Side-chain replacements in a minibinder against a bacterial PhoD-like phosphatase

The target was a bacterial PhoD-like phosphatase metallophosphatase domain-containing protein.

Target sequence: MLGDEQERWLFDGFNGSKARWNVIPQQVMVAPADHAAGPDRTFSMDQWSGCDAARTRLMKFLATRRPSNPIVLTGDIHSNWVNDLKVDFFDPKSPVVATEFVGRSITSGGDGADRPDNYSTILAENPFVKFYNGQRGYVSREVTAKQMRADYRIVEYVTRPGAPRQTRASFVVEDGRPGAQEA

Starting minibinder: VRIADLERRSPDALAELIQDNPGLRLRIPARDGARYRLEVVYDRRRNRLVVEVFDARGRPLLRIDAPGARRR

A model of the two together, with the target as the first chain:
């Protein structure tokens, strides 16, 4: 994911930032979960999950330097997620250092499902996952001085205009308090 | 996207960009009373990451269209 130059640029930028919200938009989920998760943990080369060292360096940087309100906004998978980001994703004692909001690509084909086939496996094996949903839709994100709010809105169909929209879940990250809370 | 173009469009909600993925970073001051809406979309057909920032009235303040991650 990150080369040495890009990583150095990112870390230097956070060290110098006085912004209230420090946001990293990207296309590859940082949290180490994927659709094929299981005991053997199959990862693709296009995901951060295949770059454990780079992910760990980023998480350790966030834990040590603690830039203001770090948020990752990811837009490249077939499903919707909210993830706690941690130095050790599988240790419940590891503090949350950032939140990742993942929304489906708007160009994804096919119908979605509230609970994809791997739903129970994903949640059982990945305790940092706070929300996982396969329904088609979008993520509306609103940012103020006090919070970032993400609304996961689903659309029941896309084959014709006027599909009803439903807020499937909402999450809030409060200024100064890492971690998303369901709202 | 040039820094000067970003600053003229959105002086209060600056974004810093590196053209190469994953070098995107947004700095959102979120001064009291400010409200922004963010959209991040990956356009798979073009392999481009599109980021948009809107003000409280839904007016676009910033749009970034950057290269996506390389695929092999």
């Amino acid at each position: 994911m990150l080369g040495d130059e890009q990583e150095r640029w990112l870390f230097d930028g956070f060290n110098g930032s006085k912004a209230r919200w420090n946001v990293i938009p990207q296309q590859v989920m940082v949290a180490p979960a994927d659709h094929a998760a299981g005991p053997d943990r199959t990862f693709s080369m296009d995901q951060w999950s295949g770059c454990d060292a780079a992910r760990t360096r980023l998480m350790k940087f966030l834990a040590t330097r603690r830039p203001s309100n770090p948020i990752v906004l990811t837009g490249d998978i077939h499903s919707n997620w909210v993830n706690d980001l941690k130095v050790d994703f599988f240790d419940p004692k590891s503090p949350v250092v950032a939140t990742e909001f993942v929304g489906r690509s708007i160009t994804s084909g096919g119908d979605g499902a509230d609970r994809p086939d791997n739903y129970s496996t994903i949640l059982a094996e990945n305790p940092f996952v706070k929300f996982y949903n396969g329904q088609r839709g979008y993520v509306s994100r609103e940012v103020t001085a006090k919070q970032m709010r993400a609304d996961y809105r689903i659309v029941e169909y896309v084959t014709r205009p006027g599909a009803p929209r439903q807020t499937r879940a909402s999450f809030v990250v409060e200024d100064g308090r890492p971690g998303a809370q369901e709202a | 996207v040039r820094i000067a173009d970003l600053e003229r469009r959105s002086p209060d909600a600056l974004a810093e960009l590196i053209q190469d993925n994953p070098g995107l970073r947004l700095r959102i001051p979120a001064r009291d009373g400010a409200r922004y809406r963010l959209e991040v979309v990956y356009d798979r057909r073009r392999n481009r990451l599109v980021v948009e920032v809107f003000d409280a009235r839904g007016r676009p303040l910033l749009r970034i269209d950057a290269p996506g991650a390389r695929r092999r």

All structures and effects described here were predicted by computation, and none was measured in an experiment.

The first step changed binder Ile28 to Tyr and Ala30 to Val, and it ranked worse than the starting design. Ile28 had formed backbone hydrogen bonds with target Arg20 and Trp21, while Ala30, in the following loop, lay against Arg20. Larger side chains may have crowded this pairing, but the variant could not be placed reliably on the target.

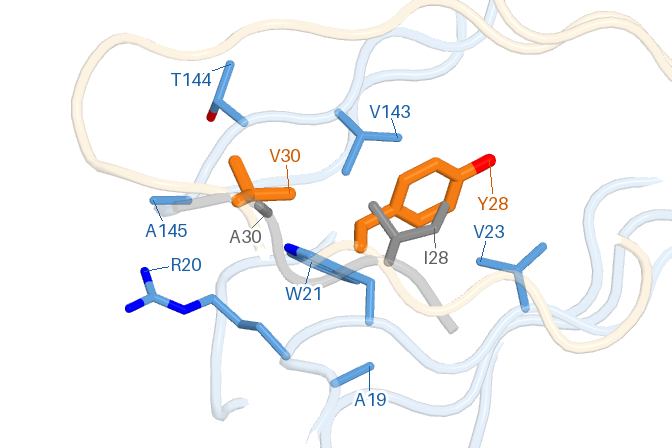
Binder Ile28 to Tyr and Ala30 to Val near target Arg20 and Trp21, with old side chains gray, new ones orange and target residues blue. Dashes in these pictures mark polar contacts in a single prediction; a bond that most other predictions lack is treated as absent in the text.

Replacing binder Glu16 with Arg, Ala34 with Phe and Val51 with Ala was predicted to be very damaging. Of these, only Val51 had made substantial contact, with target Pro25. Alanine would offer that ring less nonpolar surface, although the binding mode was too uncertain to separate the three effects.

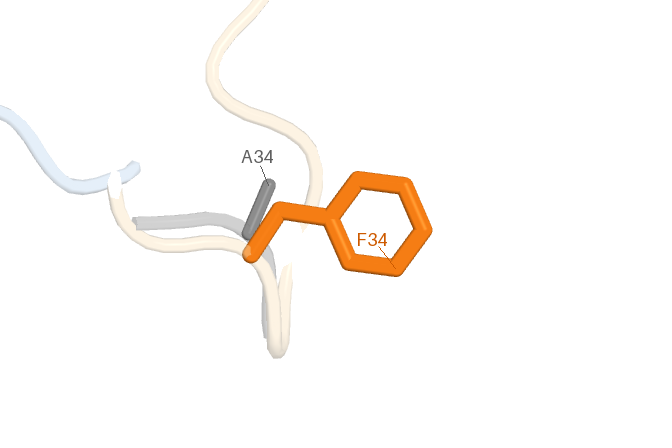
Binder Ala34 to Phe, with no target residue close enough to be drawn.

With Ala30 changed to Gln and Arg44 to Gln, the design was expected to be a weaker binder. Binder Ala30 had rested on target Arg20, whereas binder Arg44 only grazed target His78. No dependable complex emerged, so the cause stayed unclear.

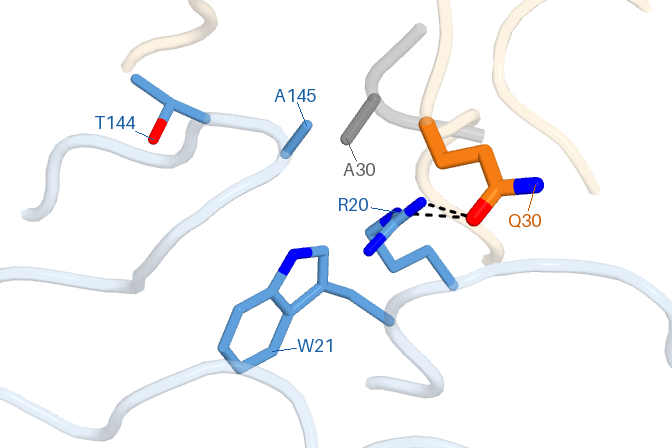
Binder Ala30 to Gln beside target Arg20 and Trp21.

Binder Leu17 to Tyr, Ile28 to Asn and Leu38 to Phe together ranked far worse. Leu17 had no lasting contact, but Ile28 and Leu38 sat in strands that hydrogen-bonded to the target backbone, and Leu38 also touched target Leu73 and Val143. Altering both strands may have unsettled the pairing, though the model gave no trustworthy arrangement to inspect.

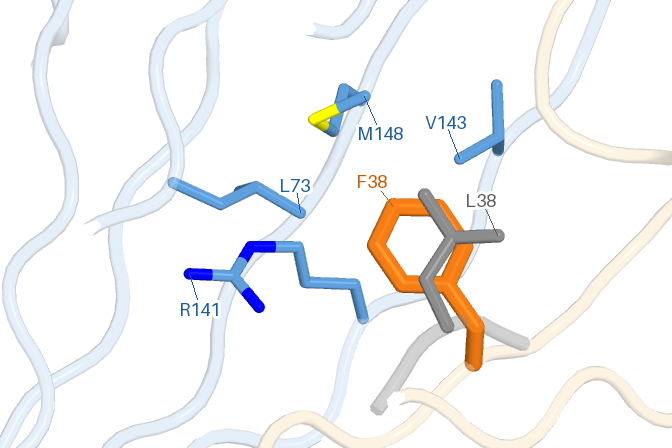
Binder Leu38 to Phe among target Leu73, Arg141, Val143 and Met148.

Changing binder Asn21 to Ser and Leu38 to Ala was predicted to be damaging. Ala38 kept the backbone hydrogen bond to target Arg141 but no longer reached target Leu73 or Val143. Asn21 had been marginal to the interface, so the lost hydrophobic contact was the likelier cause.

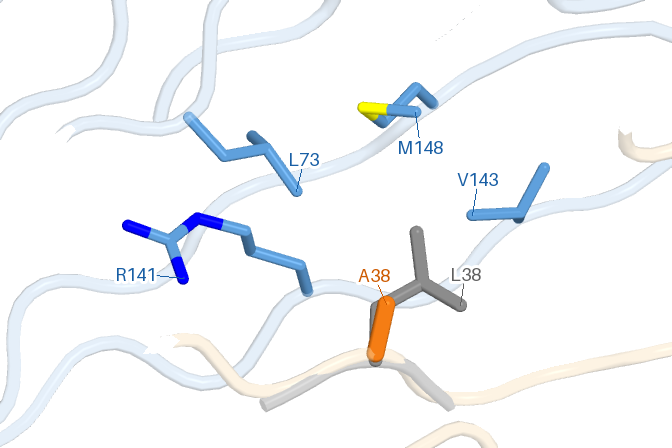
Binder Leu38 to Ala near target Leu73, Arg141 and Val143.

A step combining binder Leu26 to Val, Tyr42 to Asn and Arg44 to Ser ranked worse. Leu26 had covered target Val23 and Pro25, and Tyr42 had leaned on target Gln27. Shorter side chains may have left those surfaces exposed, but the variant's placement was unreliable.

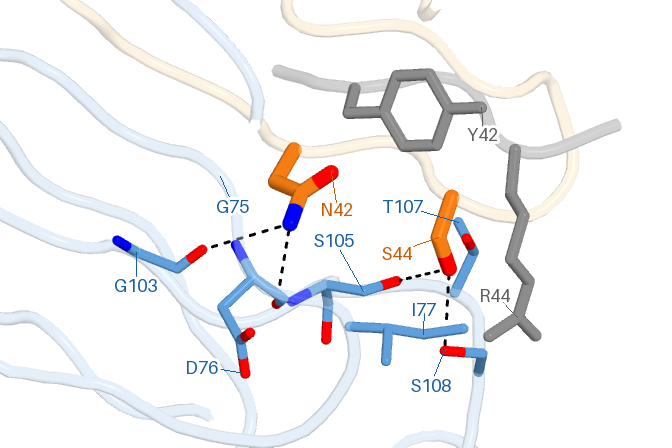
Binder Tyr42 to Asn and Arg44 to Ser near target Gly75, Asp76 and Ile77.

Binder Val40 to Phe, made alone, was expected to give a much stronger binder. Valine had touched target Pro25 and Leu73. The ring kept both and extended to Gln26 and Thr74, suggesting that it filled space valine had left empty. Nearby, binder Leu38 shifted from target Leu73 and Val143 toward Arg141, and binder Asn47 gained a hydrogen bond to target Gln27. This variant became the working design.

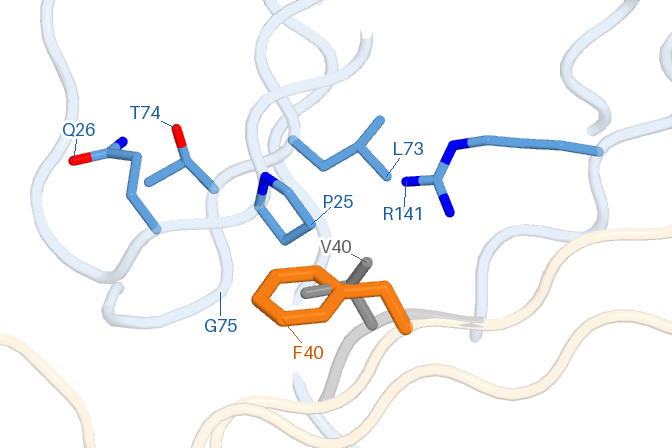
Binder Val40 to Phe among target Pro25, Gln26, Leu73 and Thr74.

Binder Leu26 to Met with Leu38 to Trp ranked far worse than the working design. Both leucines sat in strands paired with the target, at its Val23 and Arg141 respectively. Tryptophan may have been too bulky, but without a credible complex its effect could not be told from methionine's.

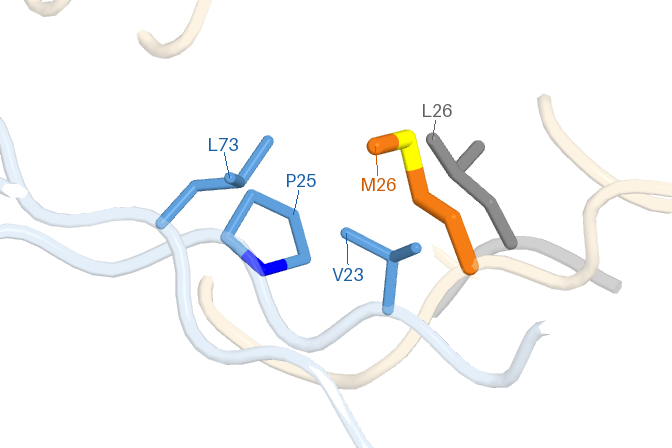
Binder Leu26 to Met near target Val23, Pro25 and Leu73.

In one binder loop, Pro29 to Arg, Arg31 to Tyr and Asp32 to Leu were predicted to be damaging. The original residues had only skimmed target Ala19, Arg20 and Ala145. Their replacements made no lasting contact and the binder docked differently, perhaps because the loop's shape or charge had changed.

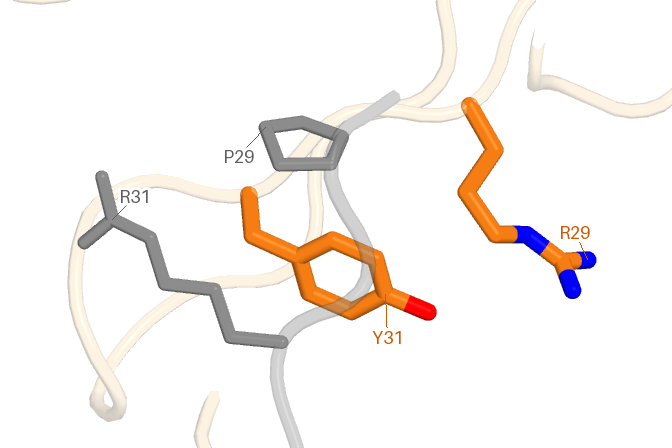
Binder Pro29 to Arg and Arg31 to Tyr, with the old binder overlaid on the new pose and no target residue near enough to draw.

Changing binder Phe40 to Leu was expected to make a much weaker binder. Like valine, leucine reached target Pro25 and Leu73 but missed Gln26 and Thr74. Hydrophobicity alone seemed insufficient here without the breadth of an aromatic ring.

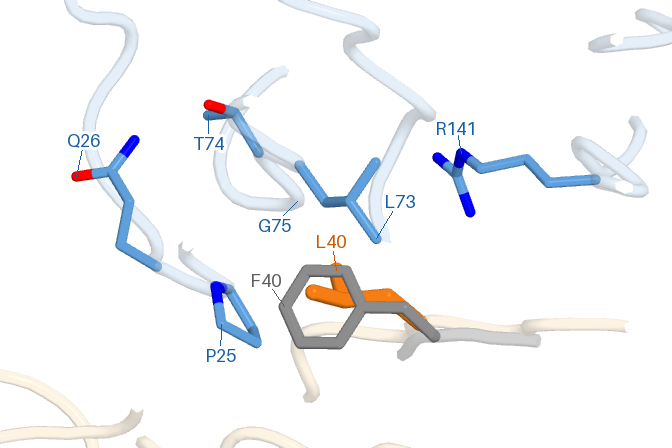
Binder Phe40 to Leu near target Pro25, Gln26, Leu73 and Thr74.

The single replacement of binder Arg35 with Leu ranked far worse. Arginine had lain against target Glu142 and Thr144 and formed a salt bridge with Glu142. Leucine held neither, and the binder moved to another position, suggesting that the charge pair helped anchor it.

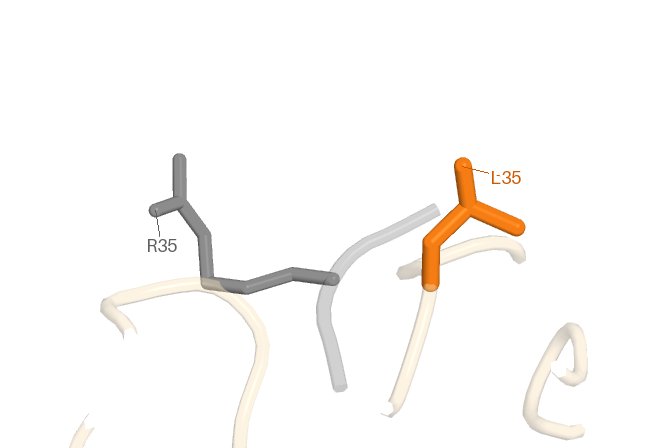
Binder Arg35 to Leu, with the old binder overlaid on the new pose and no target residue near enough to draw.

Binder Leu17 to Ser with Gly23 to Val was predicted to be advantageous. Position 17 had no stable contact before or after. Gly23 had merely brushed target Trp9, whereas valine settled against target Leu2 and Leu10. This new hydrophobic contact was the probable source of the gain, though it was not tested alone. Both replacements entered the working design.

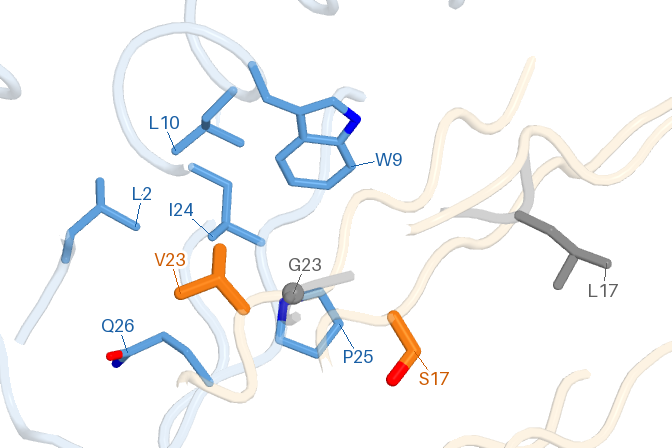
Binder Gly23 to Val and Leu17 to Ser, shown with target Leu2, Trp9 and Leu10.

Binder Glu16 to Met and Phe40 to Tyr were predicted to be tolerated, with little net change. Tyrosine preserved the ring's contacts with target Pro25, Leu73 and Thr74 and hydrogen-bonded to the Gln26 backbone. Meanwhile, binder positions 16 and 18 lost their hold on target Trp9, so a gain and a loss may have cancelled. The working design stayed as it was.

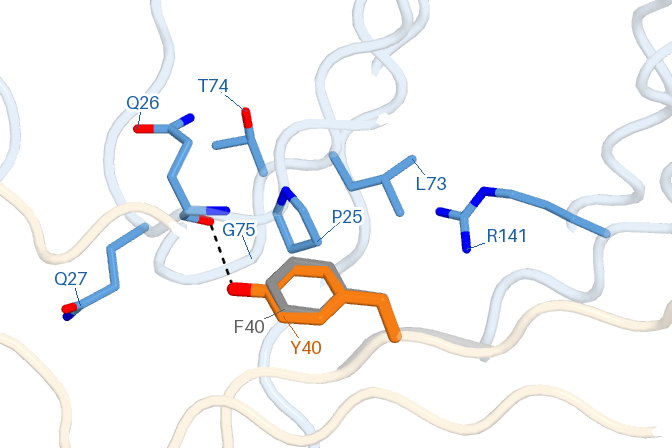
Binder Phe40 to Tyr among target Pro25, Gln26, Leu73 and Thr74.

With binder Glu39 changed to Ile and Val51 to Leu, the design ranked about the same. Position 39 remained peripheral, and Leu51 met target Pro25 as valine had. Binder Arg37 gained a hydrogen bond to target Ser140, while binder Ile18 lost touch with target Trp9. Neither replacement was kept.

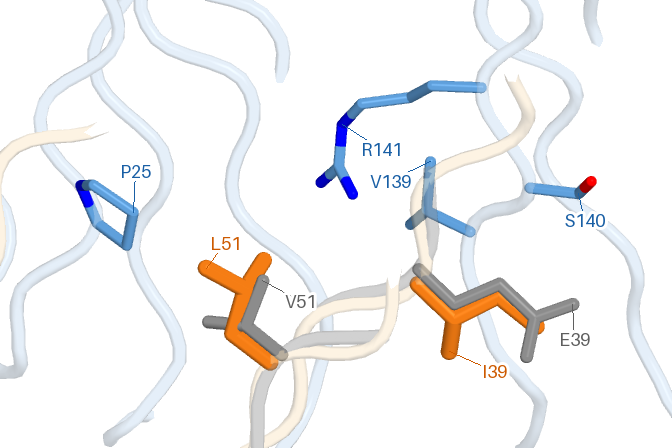
Binder Glu39 to Ile and Val51 to Leu near target Pro25, Ser140 and Arg141.

Binder Ile18 to Phe also left the ranking about level and was not carried forward. Isoleucine had touched target Gln6 and Trp9, while phenylalanine found no consistent partner. Those helix contacts therefore seemed dispensable, or were offset by a new one between binder Arg27 and target Ser17.

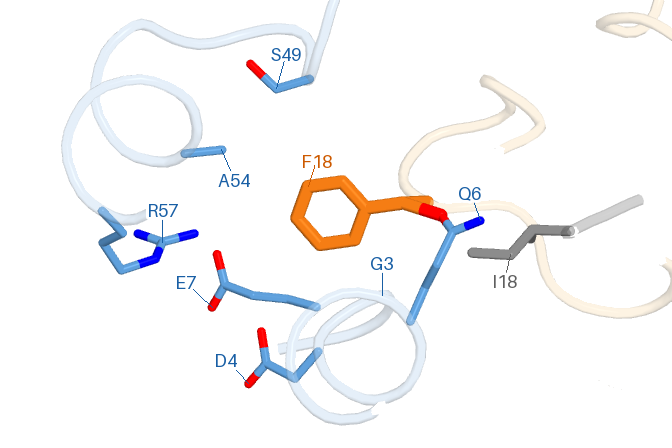
Binder Ile18 to Phe, with the old binder overlaid on the new pose, near target Asp4, Gln6 and Glu7.

Changing binder Arg8 to Lys, Pro22 to Ser and Pro29 to Leu was expected to yield a stronger binder. Position 8 stayed out of contact and position 22 remained marginal. Leu29 sat against target Ala19, which proline had scarcely reached, and binder Tyr36 gained contact with target Val143. The added nonpolar contact may explain the improvement, but no replacement was isolated. All three joined the working design.

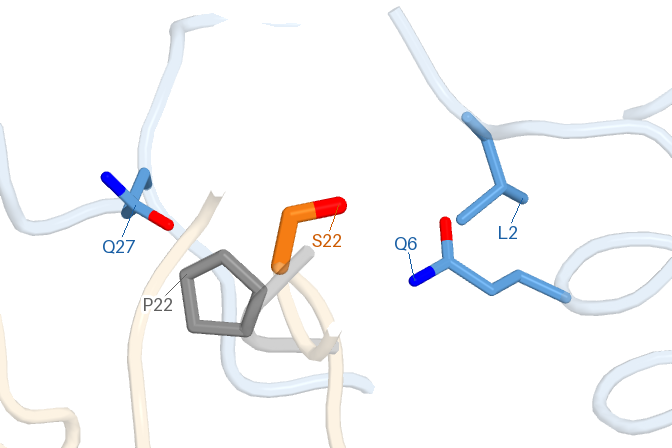
Binder Pro22 to Ser near target Leu2, Gln6 and Gln27.

Binder Ile28 to Thr was predicted to be severely damaging. Threonine kept the backbone hydrogen bonds to target Arg20 and Trp21 and even rested against Trp21, so local contacts did not explain the result. Elsewhere, binder Arg25 and Arg27 lost contact with target Phe14, and binder Ile18 with target Gln6, hinting that the smaller, polar residue changed how the strand sat.

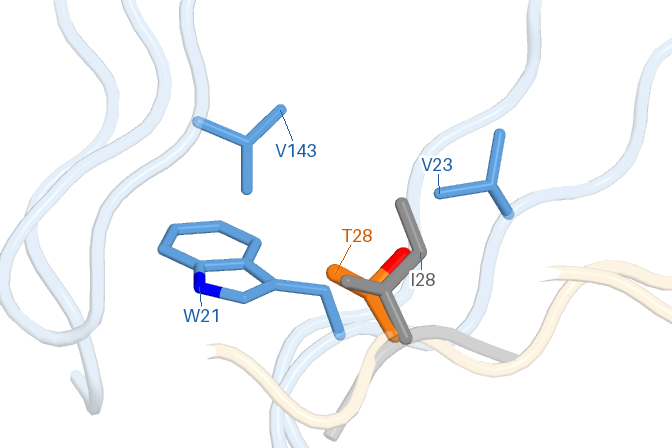
Binder Ile28 to Thr beside target Trp21, Val23 and Val143.

Replacing binder Leu29 with Val ranked far worse. Leucine had reached target Ala19, and the shorter valine, branched close to the backbone, may have fallen short or strained the loop. The modelled complex was too uncertain to tell.

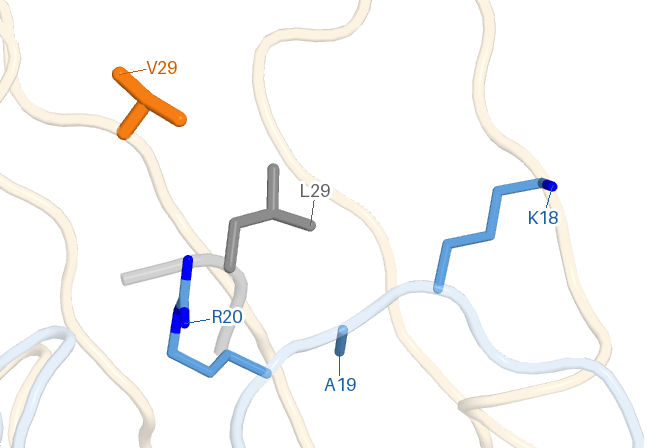
Binder Leu29 to Val, overlaid on the earlier design's pose, near target Lys18, Ala19 and Arg20.

The best design overall carried Arg8 to Lys, Leu17 to Ser, Pro22 to Ser, Gly23 to Val, Pro29 to Leu and Val40 to Phe. It ranked far better than the start, and its interface was predicted with confidence.

Final minibinder: VRIADLEKRSPDALAESIQDNSVLRLRILARDGARYRLEFVYDRRRNRLVVEVFDARGRPLLRIDAPGARRR

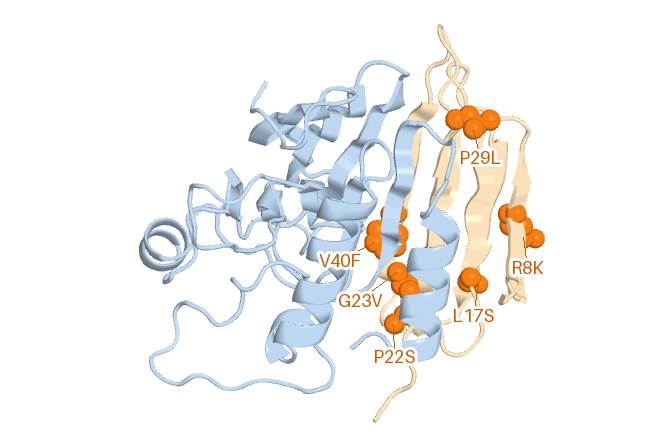
The final complex, with the target pale blue, the binder pale orange and the side chains that differ from the start as orange spheres.

For this target, the predictions favored binder strands that paired with its backbone, through binder positions 24, 26 and 28 along target Arg20 to Pro25, and positions 36 and 38 along target Arg141 to Val143. The clearest side-chain preferences on the binder were an aromatic ring at 40, spanning target Pro25, Gln26, Leu73 and Thr74, and arginine at 35, opposite target Glu142. Isoleucine at 28 and leucine at 29 were each favored in a direct comparison. Combined replacements gave more tentative support to valine at 23, against target Leu2 and Leu10, and to leucine at 26 and 38.

The predictions argued against valine or leucine at binder position 40, an uncharged leucine at 35, threonine at 28 and valine at 29. Every variant that shrank or enlarged Leu38 also ranked worse, though always alongside other replacements. Binder positions 18 and 39 appeared more forgiving.